Mutating a minibinder against an RloB domain-containing protein

The binder covers a surface made of two neighbouring features: the target's N-terminal loop, rich in aromatic and small side chains, and the charged end of a helix with the loop that follows it. The target is an RloB domain-containing protein from Thermoplasmata, and the binder is a helical protein of 87 residues. Nothing here rests on binding measurements, and every structure and effect is a prediction.

Target sequence: MSFYPALPTILIVTEGFTEKNYLERLRERDVGYTVIVKRSPEQRPEKILKYCEAQVRERALDLKTQDAAYCVFDTDYTSEEKLQEILVRAKKKGIRIILSKPCFEVFFLLHFTGNIDSLAVPKDAKEELANYLEGYSETGDYWKKLLPMQQRAIERSRRFAIPDRIDLRKCANGTNIYELFDDIHHRKGKS

Starting binder sequence: SEELRKEMKKLAKEIIDLYDKIDDEEDEEKKKKLIEEARKKVIELWRKYGGEGLSREDLNLVYTLVQTQFSKYVGITDPEEINKALN

Structure prediction before any mutation:
């Protein structure tokens, strides 16, 4: 057998199955890079970050050079103080945080509508999503309905970027998920 | 297959622990000895687990540890030279 160079790895750690099921479809063609999506076994954000750190170590990823690690977090399940602690720790470890306010389902909604400002809590987003995805459940697989609108959703999300500042619980609704897609698209362009 | 994966991950963890020690070591002679110890374990990892029987994800770990050993700690990036050192 012959050794050949390891491909750059993009590790994505998610809180829920909804994110995992959607994002793992990015693996469909590993050309010039590898995507690995893992759902955290524990759902508290600090535990999700620690799980990501362990995965980075267990996989021998080099986040300073060719590899990347992402944690996908919702803003509205965590206090502002805890969010800021997590962001500081992640930055020190070279782990990128993708925020969604009030929750990740905002990105799903952006597949169908540009109107997400009225959502006060995560429950609002999930209830609104049921209008577009019949019988919406957090464990469902909606790839067929979402994929045709994905590029539109990514472009919409840029107008709803969550700023790098304090008071993340008080900022406008949105998601930074486009940053992950930009990284992946950039890697495809370099292959 | 599950037994093979568990055995591979145990050896991989030993190598990762050695890489951490190498990264923290300031004494060049101790560092050199740690690099040689890691090299022996990486060659064992490759010989035992670099072939068939593991998933693509698990094999990627084997390849990553080999790449790190030679490129980062030995300064060899040419795959042909790495192959010679492994065989």

At the start, binder Trp46, Tyr63, Val66, Gln67, Ile82, Asn83 and Leu86 surround target Phe3. Binder Asp17 and Asp20 form salt bridges with target Arg57, and binder Glu57 forms one with target Arg59. Each design mutates the incumbent, the best binder so far, and is compared with it.

Were the binder to take on Trp46Tyr and Thr64Arg, the predicted result would be an improvement in binding. In helix 2, Tyr46 stays against target Met1 and Phe3 and adds hydrogen bonds to their backbone. In helix 3, Thr64 lies only against target Ala60, whereas the longer Arg64 also reaches target Leu61 and hydrogen-bonds to target Thr9 and the Arg59 backbone. Arginine's reach and multiple donors plausibly suit this site, although neither mutation is tested alone. Both pass into the new incumbent.

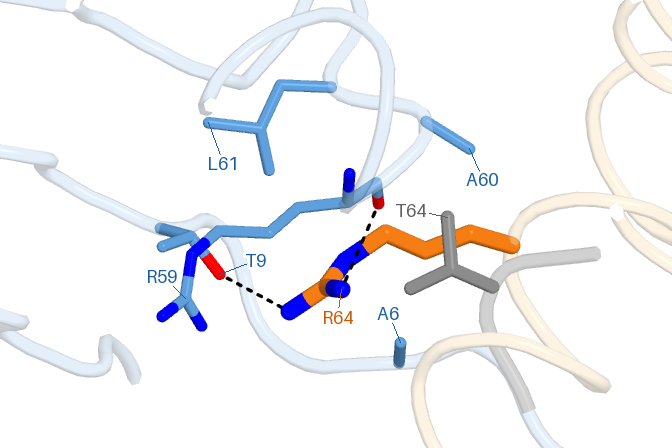
Thr64Arg near target Thr9, Arg59, Ala60 and Leu61, with the old side chain gray, the new one orange and target residues blue. Each close-up shows one of several predicted models, with close polar atoms joined by dashes; a bond that most other predictions lack is treated as absent in the text.

If the binder undergoes Gly51Ala, Leu61Met and Asn83Ile, the complex is expected to form far less readily. No reliable binding arrangement emerges. Asn83, in helix 4, hydrogen-bonds to the backbone of target Phe3, which an isoleucine side chain cannot do. The changes beside target Met1 and Arg59, at binder positions 51 and 61 respectively, may also contribute.

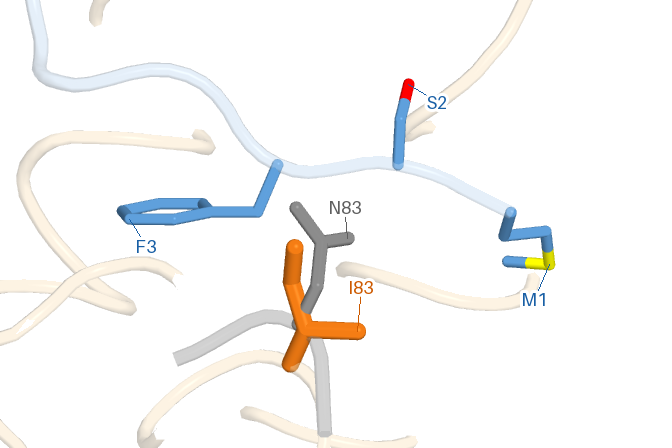
Asn83Ile beside target Met1, Ser2 and Phe3.

Our model suggests that Leu61His, Tyr63Glu and Asn83Leu severely hinder recognition of the target. The binder cannot be placed with confidence. Glu63 puts a charge where a ring lay against target Phe3 and Tyr4, His61 makes the contact with target Arg59 more polar, and Leu83 lacks a hydrogen-bonding group. Any of these could be responsible.

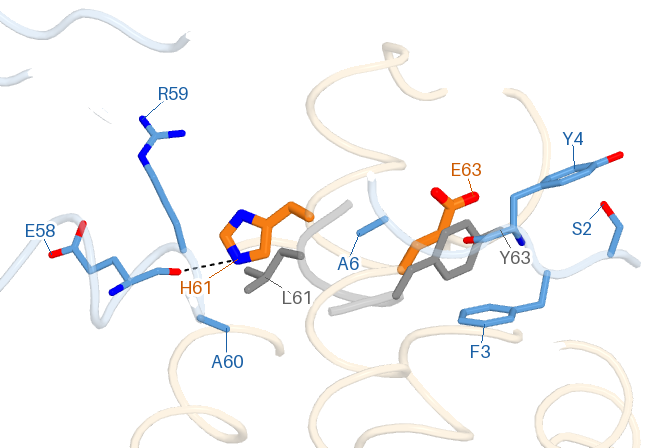
Tyr63Glu and Leu61His with target Phe3, Tyr4 and Arg59.

Per the model, Ile16Glu, Asp17Glu and Leu65Glu probably lower affinity sharply. The complex has no dependable geometry. In the incumbent, Ile16 in helix 1 rests on target Arg57 and Leu65 on target Ala60. Carboxylates are costly to bury and probably replace these nonpolar contacts poorly, even beside an arginine. Glu17 keeps the charge of a salt bridge but alters its reach.

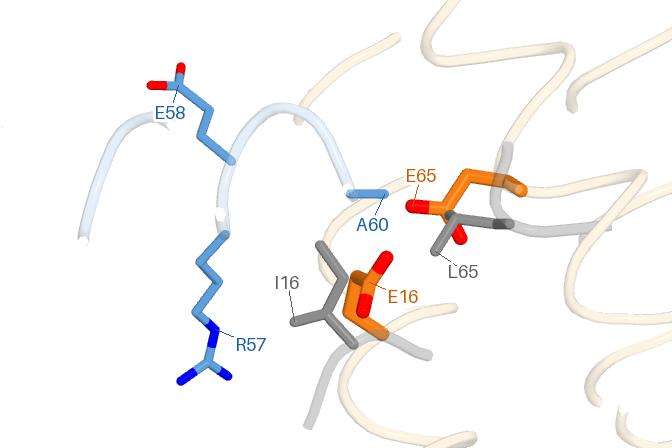
Ile16Glu and Leu65Glu near target Arg57, Glu58 and Ala60.

With Asp20Glu, Tyr46Lys and Leu61Gln, the predicted result is a large loss of binding. Docking is too uncertain to assign contacts. Lys46 exchanges the ring beside target Met1 and Phe3 for a flexible cation, a likely mismatch. The other mutations lengthen a salt-bridge partner of target Arg57 and put an amide against target Arg59.

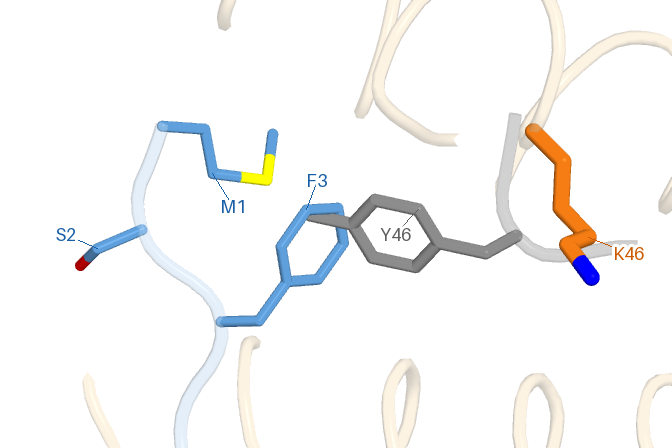
Tyr46Lys beside target Met1, Ser2 and Phe3.

If the binder undergoes Arg56Ile, Asn60Phe and Tyr63Met, all in helix 3, the complex is predicted to form more readily. Asn60 touches only target Ala6, but Phe60 spreads over target Tyr4, Ala6 and Leu7. Met63 retains the contacts with target Phe3 and Tyr4, and position 56 still only grazes that tyrosine. Wider nonpolar coverage of the loop is a likely explanation, though the three effects are not separated. This design becomes the incumbent.

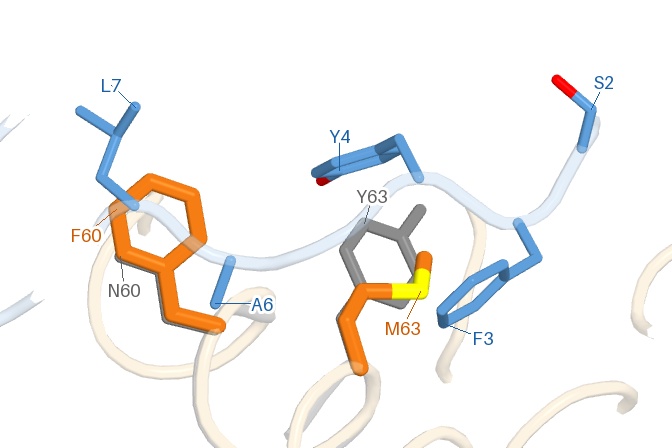
Tyr63Met and Asn60Phe against target Phe3, Tyr4, Ala6 and Leu7.

Our model suggests that Tyr19Lys, Met63Tyr and Ser71Gln hinder recognition. Positions 19 and 71 make no lasting contact before or after. The restored Tyr63 meets target Phe3 and Tyr4, but binder Phe60 loses target Tyr4 and binder Pro79 loses target Phe3, while binder Gln67 gains target Pro5 and Ala6. Flexible methionine may fit beside Phe60 better than a second ring does, so far as a triple mutant can show. Met63 stays.

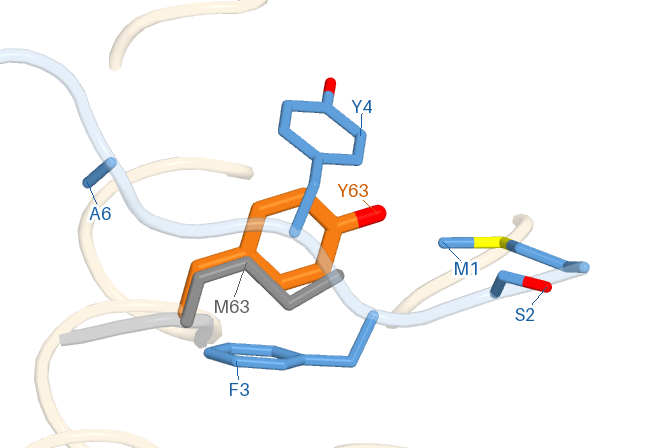
Met63Tyr beside target Phe3, Tyr4 and Ala6.

Per the model, Val66Lys, Ile82Lys and Asn83Phe probably reduce affinity greatly. No credible pose remains. All three original residues touch target Phe3, so the design brings two charges into that ring's largely nonpolar pocket and replaces a backbone hydrogen bond with bulk.

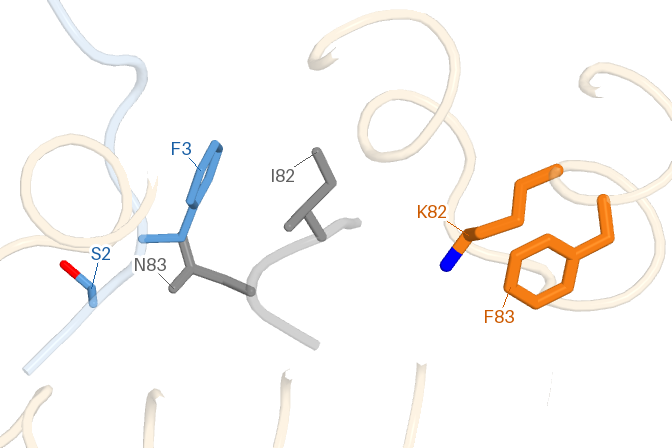
Asn83Phe and Ile82Lys, overlaid on the incumbent's pose, with target Ser2 and Phe3.

Were the binder to take on Ser71Gln and Lys72Arg, a large loss of binding would be expected. Gln71 stays clear of the target. Unlike the lysine, Arg72 reaches it, forming a salt bridge with target Asp62 but also lying against the like-charged target Lys64. Binder Phe60 loses target Leu7, while binder Leu61 and Gln67 gain contacts. Repulsion may offset the new bridge, but the contacts do not explain so large a decline.

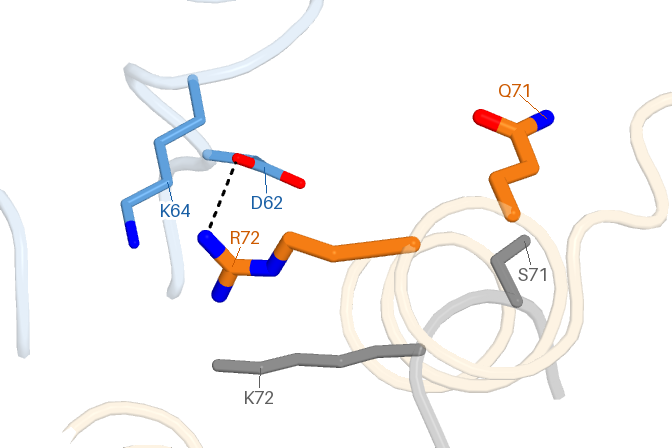
Lys72Arg and Ser71Gln with target Asp62 and Lys64.

If the binder undergoes Asp20Asn, Tyr46Trp and Leu61Phe, the modelled complex forms much less readily. Its arrangement is unresolved. Asn20 gives up the charge that pairs with target Arg57, and Phe61 may crowd target Arg59. Trp46 is a less likely sole cause, because the starting binder accommodates it.

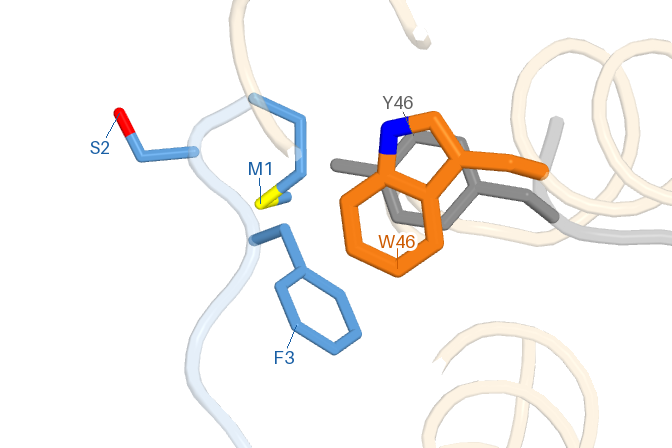
Tyr46Trp beside target Met1, Ser2 and Phe3.

Our model suggests that Arg64Lys, Leu65Tyr and Asn83Thr strongly impair recognition. The binder shifts on the target. Lys64 trades the hydrogen bonds to target Thr9 and Arg59 for one to the target Leu7 backbone and a salt bridge with target Asp67. Tyr65 bonds to the target Glu58 backbone, and Thr83 keeps the bond to target Phe3 but loses the packing there. Binder Asp17 loses its salt bridge and Tyr46 its bond to target Phe3, so the new polar contacts apparently fail to compensate.

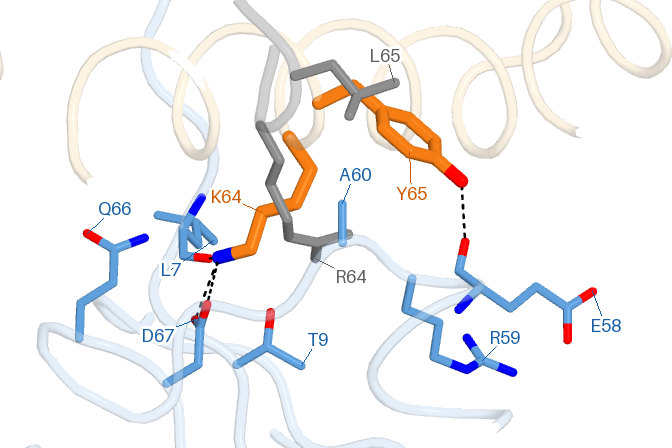
Arg64Lys and Leu65Tyr among target Leu7, Thr9, Glu58, Ala60 and Asp67.

Per the model, Ile16Leu, Glu57Lys and Leu59Pro probably cause a steep drop in affinity. Binder Glu57 lies on target Ile36 and pairs with target Arg59, and the lysine does neither, as might be expected of a reversed charge. Leu16 keeps target Arg57 but not Glu58. Pro59 remains marginal to the interface, yet could distort helix 3, where Phe60 loses target Leu7.

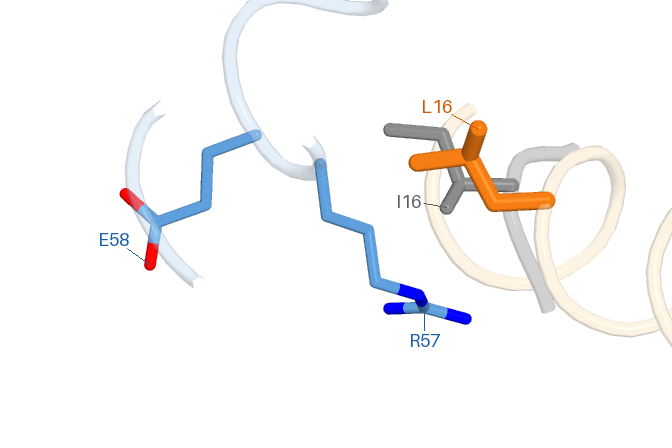
Ile16Leu beside target Arg57 and Glu58.

Were the binder to take on Tyr46Phe, Val66Ala and Asn87Asp, predicted binding would be about unchanged. Phe46 still covers target Met1, Ser2 and Phe3 without the backbone hydrogen bonds, suggesting that the ring matters more than the hydroxyl. Ala66 still reaches target Phe3, and Asp87 loses only a glancing contact with target Met1. The incumbent is retained.

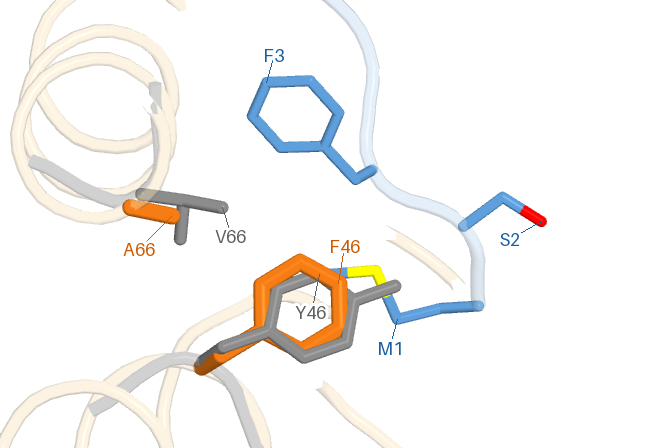
Tyr46Phe and Val66Ala around target Met1, Ser2 and Phe3.

If the binder undergoes Gly51Leu, Glu57Ile and Leu61Gln, the complex is expected to form far less readily. The model settles on no pose. Two mutations affect target Arg59, removing its acidic partner and making its nonpolar neighbour polar. Leu51 may also strain a binder loop that glycine leaves flexible.

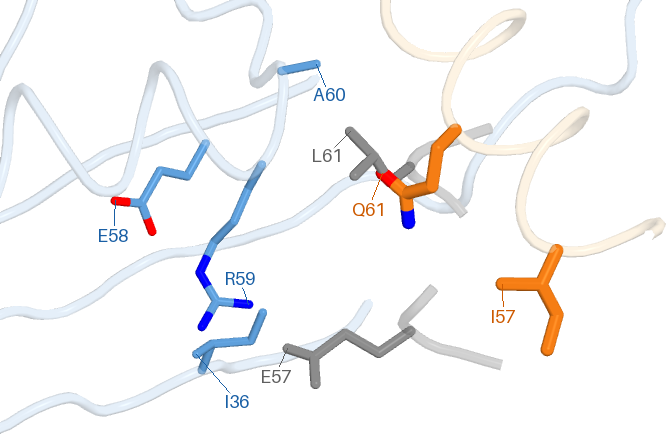
Leu61Gln and Glu57Ile near target Ile36 and Arg59.

Our model suggests that Asp20Trp, Phe60Gln and Pro79Tyr hinder recognition. Trp20 lies against target Arg57 but cannot form the salt bridge. Gln60 keeps target Ala6 and bonds to the target Leu7 backbone, giving up the packing on target Tyr4 and Leu7. Tyr79, like the proline, contacts target Phe3 and Pro5. The lost charge pair and reduced nonpolar coverage are both plausible causes.

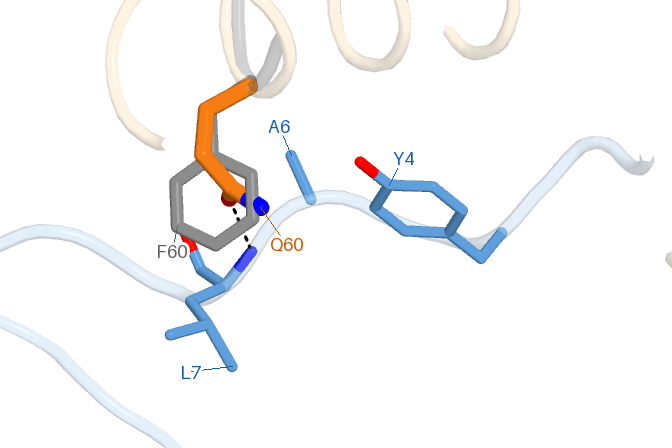
Phe60Gln beside target Tyr4, Ala6 and Leu7.

Per the model, Glu57Ala, Arg64Gly and Leu65Ile probably lower affinity a great deal. The binder's position becomes uncertain. Ala57 and Gly64 remove both the salt bridge to target Arg59 and the hydrogen bonds to its backbone and to target Thr9. Glycine may also weaken helix 3, while Ile65 is a milder change beside target Ala60.

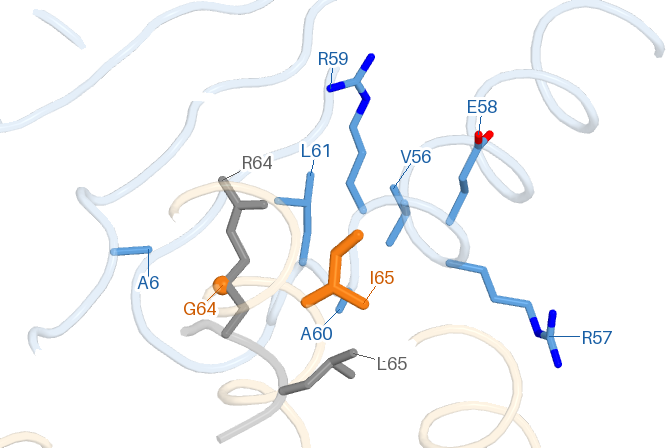
Arg64Gly and Leu65Ile, overlaid on the incumbent's pose, with target Ala6, Arg59, Ala60 and Leu61.

Were the binder to take on Tyr19Lys, Leu61Ile and Glu81Lys, the predicted result would be improved binding. Ile61 rests on target Arg59 as leucine does, neither lysine holds a contact with the target, and binder Tyr46 loses its bond to target Met1. These contacts do not account for the gain. All three mutations are kept.

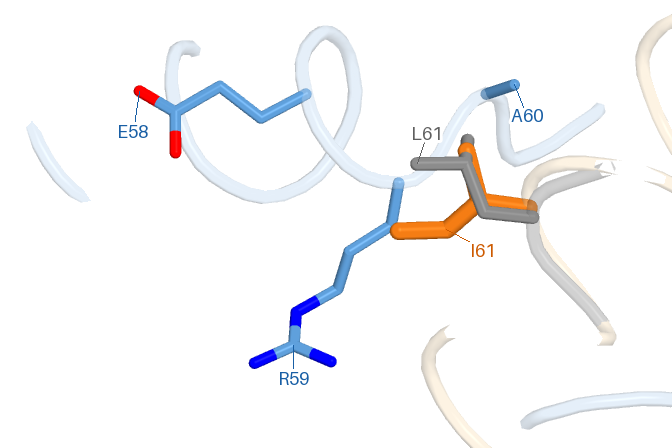
Leu61Ile beside target Glu58, Arg59 and Ala60.

This last design is the best overall, with a confidently modelled interface and far better predicted binding than the start. It carries Tyr19Lys, Trp46Tyr, Arg56Ile, Asn60Phe, Leu61Ile, Tyr63Met, Thr64Arg and Glu81Lys.

Final binder sequence: SEELRKEMKKLAKEIIDLKDKIDDEEDEEKKKKLIEEARKKVIELYRKYGGEGLSIEDLFIVMRLVQTQFSKYVGITDPEKINKALN

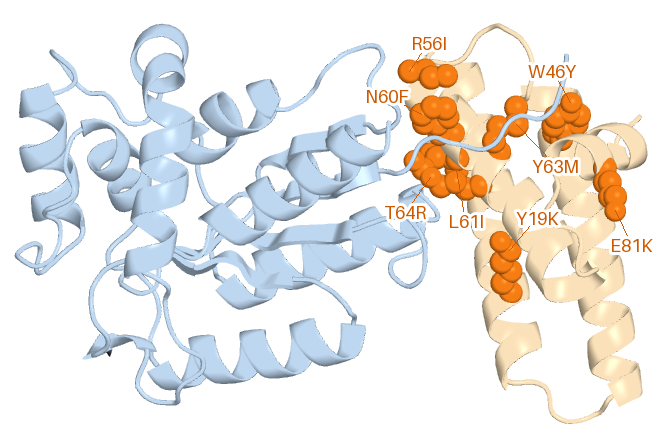
The final complex, with the target pale blue, the binder pale orange and side chains that differ from the start as orange spheres.

Because the mutations come in groups, preferences at single positions are inferences. At the target's N-terminal loop, the predictions favor an uncharged enclosure for Phe3: tyrosine or phenylalanine at binder position 46, methionine at 63, a small nonpolar residue at 66, and Pro79, Ile82 and Leu86, with Asn83 bonding to the target backbone. Binder Phe60 extends this coverage to target Tyr4, Ala6 and Leu7.

At the target's helix end, they favor binder Asp17 and Asp20 facing target Arg57, binder Glu57 facing target Arg59, and branched aliphatic side chains at binder positions 16, 61 and 65. Binder Arg64 links the two regions through packing and hydrogen bonds. The predictions disfavor designs that put charges around target Phe3, remove acidic partners of the two target arginines, place polar or aromatic residues at binder position 61, or replace binder Arg64 or Asn83, even when new contacts appear in exchange.